Designing a Minibinder Against an Endolysin

A binder for this endolysin had to meet a chemically mixed surface, where leucine, isoleucine and aromatic side chains lay close to lysine, arginine and acidic ones. Covering nonpolar groups releases ordered water, but covering a charge is costly unless it finds a partner. The structures described here were generated by a model, and the binding outcomes were likewise computed, not measured.

Target sequence: MLKRMVVGGLSLTAAGLISIATWEGFKEEAYIPVPGDVPTIGFGSTEGVKLGDTISVPDALNRLEADVRVAEDAVRSCVTVPLMPYEFDAYVSLAYNIGRSNFCGSTLVKKLNAGDYRGACEEIKRWHFASGKSLKGLVDRRAAEYRRCIGEVQ

Starting minibinder, 93 residues: MDFDNKEDYIEVLAGYQEDLTLEEILQIVAEIQKYQDKNPGVDFDVEDVKDIINKSIWEKDNINGDSGDDDDDRRRRRRRRRRRRRRDDDDDE

Structure prediction before any mutation:
Amino acid sequence: MLKRMVVGGLSLTAAGLISIATWEGFKEEAYIPVPGDVPTIGFGSTEGVKLGDTISVPDALNRLEADVRVAEDAVRSCVTVPLMPYEFDAYVSLAYNIGRSNFCGSTLVKKLNAGDYRGACEEIKRWHFASGKSLKGLVDRRAAEYRRCIGEVQ
Amino acid sequence: MDFDNKEDYIEVLAGYQEDLTLEEILQIVAEIQKYQDKNPGVDFDVEDVKDIINKSIWEKDNINGDSGDDDDDRRRRRRRRRRRRRRDDDDDE
């Protein structure tokens, strides 16, 4: 029987990492995902990326792992309540996509730290805009992260 | 409500963790997505993904088994000879 665990003892599961990689998609050449975004490559990596860059699959996997560690650290740093492993996976996936600042400053984290676990999961669904437009791909991705958050997918 | 294809695909991939390492699974994901990016009209259903994974497992196993079997005597180019067992007595040697 699973119980919520202190976040310092949680790490993203293999299924969680496969999910992030699949939703981010792989791009061999740097691109701008939507107007106003920064150059992005591989599985959503942005640090140091310039248009014209390319990346090999092995290098993209190394960056994915490093970027996941950053997202895990973000969740551990601002969530003060215990989580189920599948809740942790969902929040790491969201933090990977929206960034530490947006995740930690969100109403989601305020609700979560107040013990409102289901209300926090519901907040996932609001993160579907890029450059002022709702994107279907983000709506679909948030719905999948929500289903994981509430325990329907592990 | 129907799940989109990505969640079914993720579930299949995660199910192969006893056969492949996580890194090997992610490498397959990347190569499929690289192929799709270069060929935008191509769809992969769940069975296509399973076929790709099982081919990778077969290739991993056959690379490992090649050097010591029959000889170990036999030889790398052997797979071209072993297509018709009835005819080759040793497969063309």

The starting design met the target mainly through its first two helices. Helix 1 ran past target Ile18, Thr22 and Trp23 and reached Arg147, while helix 2 stretched from target Leu17 to Phe26, Lys27 and Glu28. Each step mutated the running best, and all mutations refer to the binder.

Step 1 combined Leu13Ala + Lys34Ala, which likely lost heavily to the starting design on binding. In helix 1, Leu13 had rested against target Ile18, which alanine only grazed. In helix 2, Lys34 had lain along target Phe26 and formed a salt bridge with Glu28, whereas alanine just brushed the ring. Trimming both side chains probably left nonpolar surface uncovered.

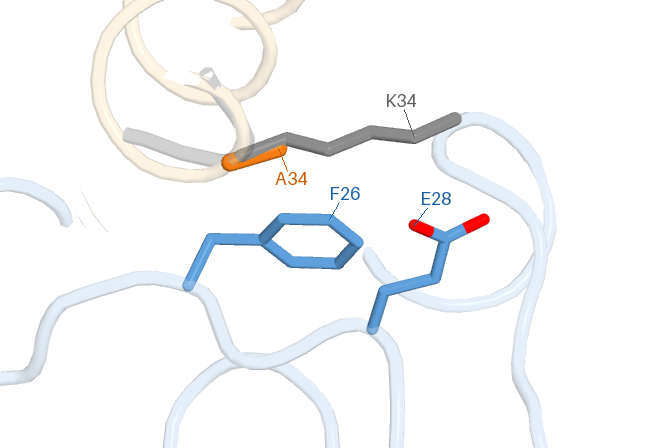
Lys34Ala beside target Phe26 and Glu28, with the old side chain gray, the new one orange and target residues blue. Only one of the repeated predictions is pictured each time, with dashes for its possible hydrogen bonds; the text follows the consensus of the predictions, so the two can differ.

In step 2, Leu22Ser + Leu26Ala was estimated to diminish binding greatly. These helix 2 leucines had together covered target Ala14, Leu17, Ile18 and Leu61. Ser22 hardly reached target Leu17, Ala26 settled against target Phe43 and Leu61, and the binder shifted. The small replacements apparently could not fill this hydrophobic patch.

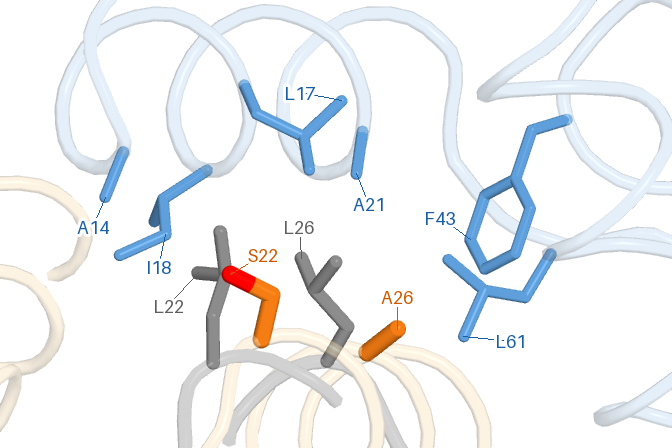
Leu22Ser + Leu26Ala near target Ala14, Leu17, Ile18 and Leu61.

For the Phe3Met + Arg76Phe variant of step 3, predicted affinity rose. Phe3, in the N-terminal loop, had leaned on target Arg147, while methionine made only glancing contact with target Trp23. Position 76, in helix 4, had no stable contact with the target in either form. The contacts did not explain the gain, and neither mutation could be credited alone. Both were carried forward in the new running best.

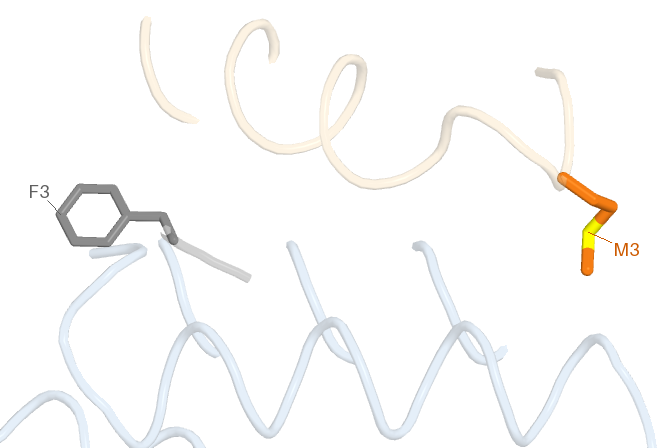
Phe3Met, with the old binder laid onto the new pose and no target residue near enough to draw.

Step 4 introduced Lys6Phe + Glu7Tyr and likely fell far behind the running best on binding. In helix 1, Lys6 had lain against target Thr22 and Trp23, and Glu7 had touched target Ala144 while pairing with Arg147. The model could not place the variant reliably. Rigid rings may have fitted poorly here, and tyrosine could not supply the negative charge for the salt bridge.

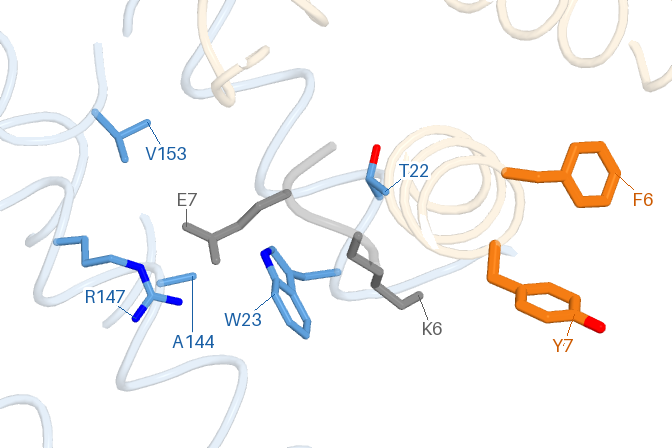
Lys6Phe + Glu7Tyr laid onto the earlier design's pose, near target Thr22, Trp23, Ala144 and Arg147.

The model estimated that Lys6Arg + Glu7Asp, in step 5, reduced binding. Both charges were conserved. Arg6 kept the contacts with target Thr22 and Trp23 and hydrogen-bonded to the Trp23 backbone. Asp7 still paired with target Arg147 but no longer lay against Ala144. Side-chain length and shape therefore seemed to matter as well as charge.

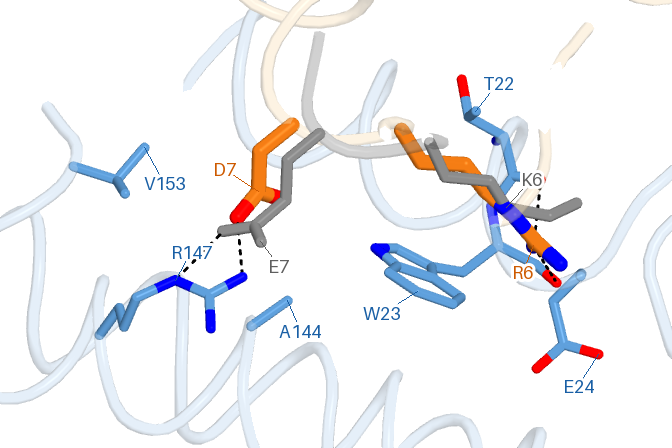
Lys6Arg + Glu7Asp near target Thr22, Trp23, Ala144 and Arg147.

With Lys34Leu + Asp37Gln in step 6, expected affinity stayed about level, and the running best was retained. These helix 2 mutations removed the salt bridges to target Glu28 and Lys27, but Leu34 still lay against target Phe26 and Glu28, and Gln37 against Lys27. Water weakens exposed ion pairs, so surface coverage may have mattered more than charge here. That reading also fitted the loss seen with alanine at position 34.

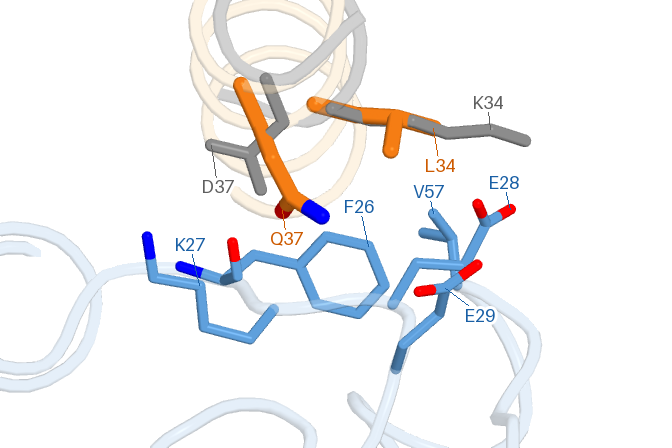
Lys34Leu + Asp37Gln beside target Phe26, Lys27 and Glu28.

Step 7 paired Glu23Arg + Leu26Glu in helix 2, a likely loser on binding by a wide margin. Glu23 had only skirted target Leu61, whereas Leu26 had nestled among target Leu17, Ile18 and Leu61. No dependable pose emerged. A plausible cause was the cost of stripping water from a carboxylate to put it among hydrocarbons.

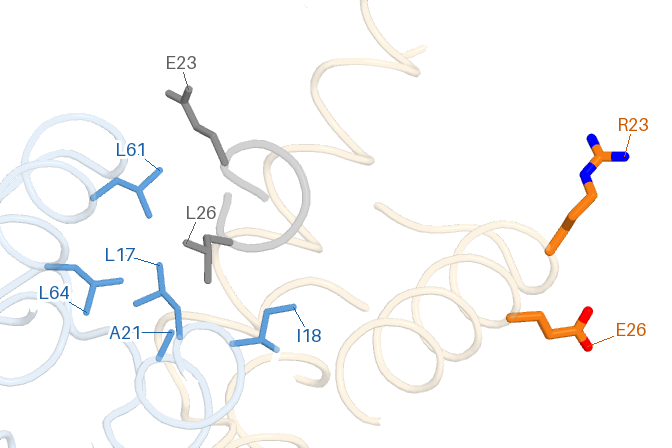
Glu23Arg + Leu26Glu laid onto the earlier design's pose, near target Leu17, Ile18 and Leu61.

In step 8, Ala30Phe + Glu31Asp sharply diminished modelled binding. Ala30, in helix 2, had fitted against target Phe26, Phe43 and Val57. Phenylalanine kept Phe26 and Val57 but lost Phe43, and Asp31 gave up the glutamate's faint contact with Val57. Contacts also changed farther away, with binder Leu22 leaving target Ala14. The ring was probably too large for the space that held a methyl group.

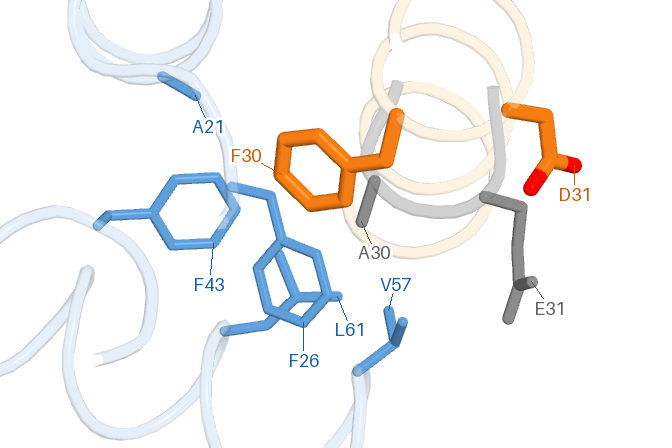
Ala30Phe + Glu31Asp near target Phe26, Phe43 and Val57.

For Leu22Gln + Glu31Lys, in step 9, computed affinity fell. Gln22 preserved the leucine's contacts with target Ala14, Leu17 and Ile18 and added a hydrogen bond to the Ala14 backbone. Lys31 had no lasting contact, and the pose moved. The new bond may not have repaid the cost of placing a polar amide on a nonpolar patch.

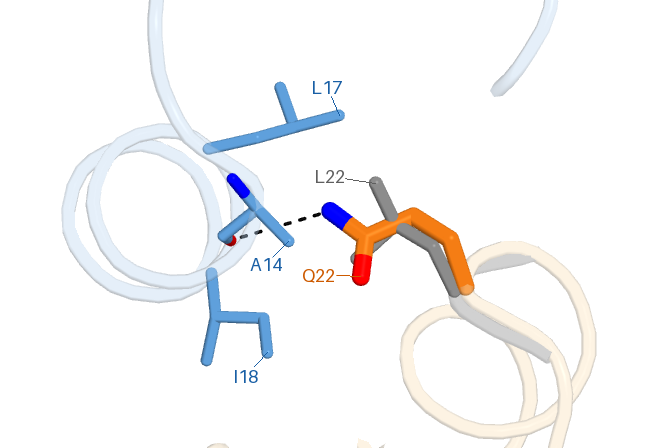
Leu22Gln against target Ala14, Leu17 and Ile18.

Step 10 made Gln17Met + Val29His, which likely bound far less well than the running best. Gln17, in helix 1, had lightly touched target Ala14 and Ala15, and Val29, in helix 2, had just reached target Ala21, Thr22 and Phe43. The variant's placement was too uncertain to assign contacts. A polar imidazole may have been ill suited to the largely nonpolar surroundings of position 29, although methionine could also have contributed.

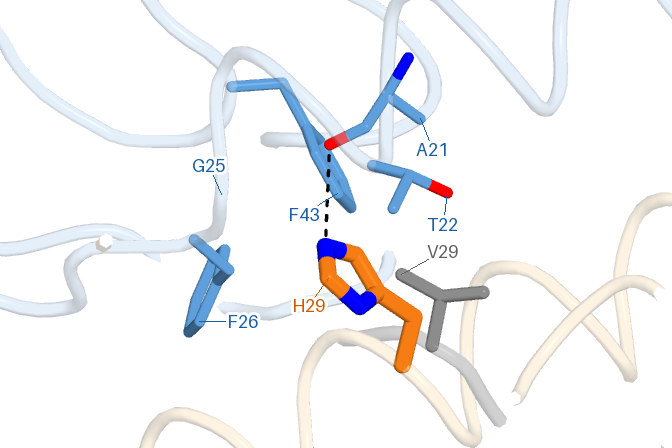
Val29His near target Ala21, Thr22 and Phe43.

In step 11, the model estimated a steep drop in binding for Ile10Gln + Leu26Ser. Ile10, in helix 1, had covered target Ser19 and Thr22, and Leu26 had occupied the patch around target Leu17 and Leu61. The variant yielded no trustworthy pose. With nonpolar side chains made polar in both helices, little burial may have remained to hold it in place.

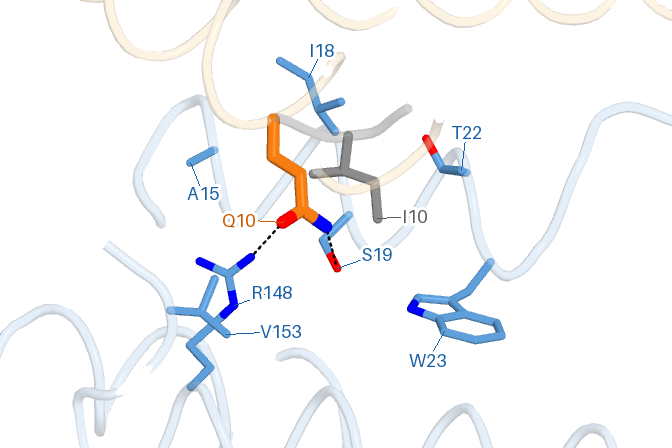
Ile10Gln near target Ser19, Thr22 and Trp23.

With Leu22Ser + Ala30Arg in step 12, predicted affinity fell a long way. Again the model could not position the binder with confidence. Serine presumably left target Ala14, Leu17 and Ile18 poorly covered, while arginine brought bulk and charge to the spot beside target Phe26, Phe43 and Val57. Either could have accounted for the loss.

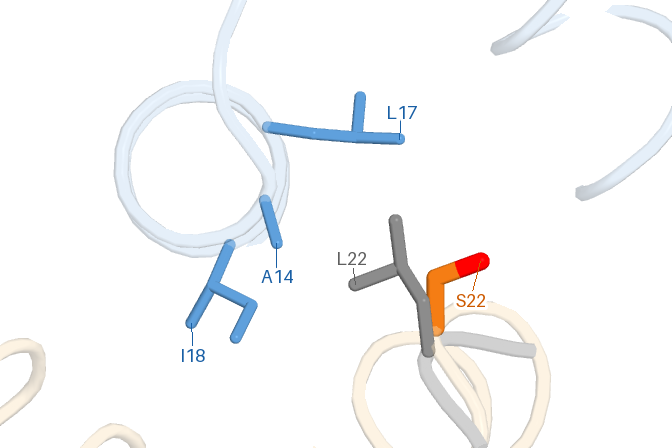
Leu22Ser laid onto the earlier design's pose, near target Ala14, Leu17 and Ile18.

Step 13, Ile10Leu + Lys38Arg, likely lost to the running best on binding. Leu10 kept target Ser19 and Thr22 and also reached Ile18, while Arg38, in helix 2, preserved the salt bridge to target Glu28. Nearby, binder Lys34 no longer lay against Glu28. Such modest differences offered no clear explanation.

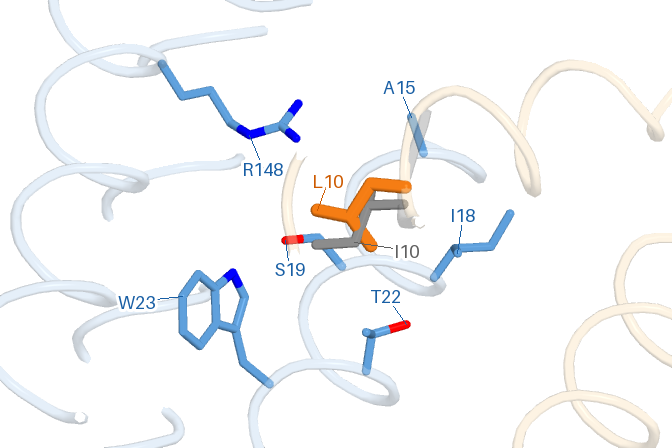
Ile10Leu beside target Ile18, Ser19 and Thr22.

In step 14, Glu7Leu + Ala14Leu was estimated to weaken binding severely. Leu14, in helix 1, turned the alanine's slight contact with target Ala15 and Ile18 into close packing. Leu7, however, lost the salt bridge to target Arg147 and only skimmed that region. The binder shifted, breaking the ion pairs of its Asp4 with target Lys136 and its Lys38 with target Glu28. Glu7 may have helped fix the binder's orientation.

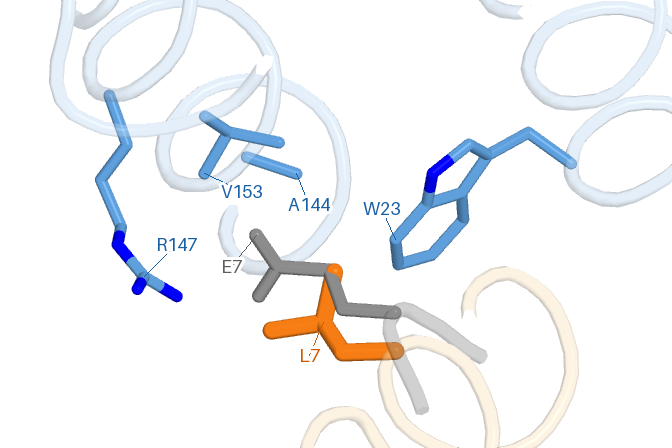
Glu7Leu near target Trp23, Ala144 and Arg147.

For Gln17Leu + Val29Ile, in step 15, expected affinity rose. Where glutamine had made only light contact, binder Leu17 sat firmly against target Ala14 and Ile18. Ile29 remained loosely in touch with target Ala21, Thr22 and Phe43 and now brushed Ile18. Binder Leu26 exchanged target Ile18 for Leu64, and the salt bridge from binder Lys38 disappeared. Branched hydrocarbon side chains probably extended the hydrophobic contact in a way that the methionine and histidine pair had not, though their separate shares were unknown. Both were carried forward in the new running best.

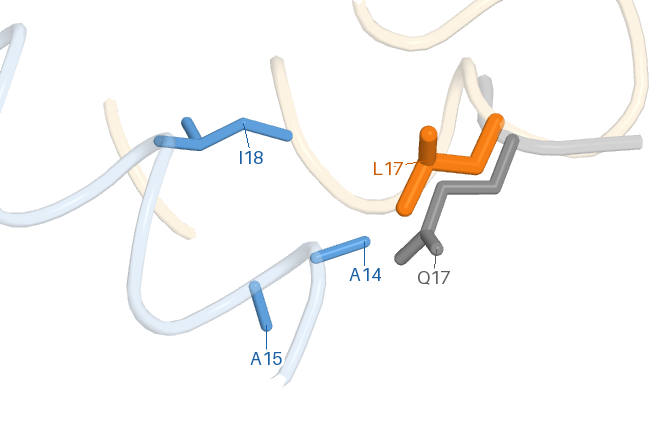
Gln17Leu beside target Ala14, Ala15 and Ile18.

Step 16 added Ala14Val + Asp73Arg and likely tied on binding, so the running best stood. Val14 met target Ala15 and Ile18 more closely than alanine had, while position 73, in helix 4, had no persistent target contact before or after. As with leucine at position 14, extra contact came with no evident benefit.

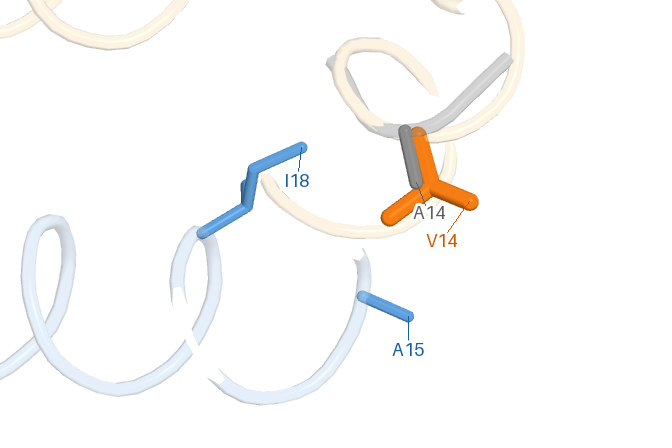
Ala14Val beside target Ala15 and Ile18.

In step 17, Lys6Trp + Glu7Asp greatly diminished modelled binding. Trp6 still lay against target Thr22 and Trp23 but lacked the lysine's hydrogen bond to the Thr22 backbone. Asp7 kept target Ala144 and the salt bridge to Arg147, and also touched Val153. The pose shifted, separating binder Ile10 from target Thr22 and Trp23, and binder Leu17 from target Ala14. The bulky indole, the shorter acid or both may have displaced helix 1.

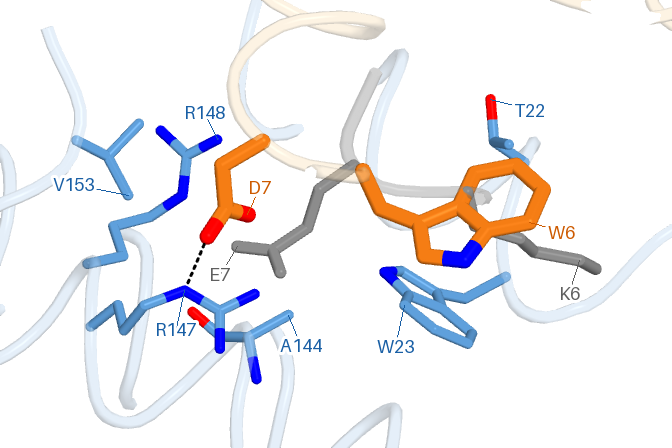
Lys6Trp + Glu7Asp near target Thr22, Trp23, Arg147 and Val153.

The best design overall came from step 15 and carried Phe3Met + Gln17Leu + Val29Ile + Arg76Phe. It was predicted to bind better than the starting design, and its interface was modelled with confidence.

Final sequence: MDMDNKEDYIEVLAGYLEDLTLEEILQIIAEIQKYQDKNPGVDFDVEDVKDIINKSIWEKDNINGDSGDDDDDRRFRRRRRRRRRRRDDDDDE

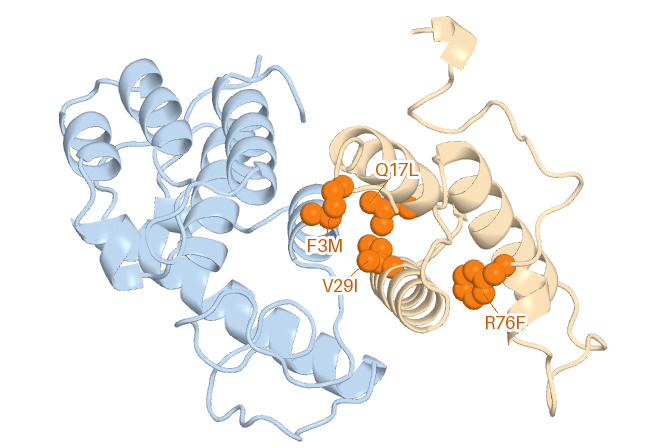
The whole final complex, with the target pale blue, the binder pale orange and side chains that differ from the start shown as orange spheres.

Because mutations came in pairs, the preferences at single positions remained inferences. The predictions favored a hydrophobic face made of binder Leu13, Leu17, Leu22, Ile25 and Leu26, covering target Ala14, Leu17, Ile18, Leu61 and Leu64, with isoleucine alongside at binder position 29. They favored a small alanine at binder position 30, against target Phe26, Phe43 and Val57. In helix 1, they favored Lys6 and Ile10 against target Thr22 and Trp23, and Glu7 paired with target Arg147. Binder positions 34 and 37 appeared to tolerate neutral side chains long enough to maintain contact. The changes to avoid, by these predictions, were small or polar residues at binder positions 22 and 26, large ones at 30, aromatic rings at 6, and replacements for Glu7, even those that kept its charge.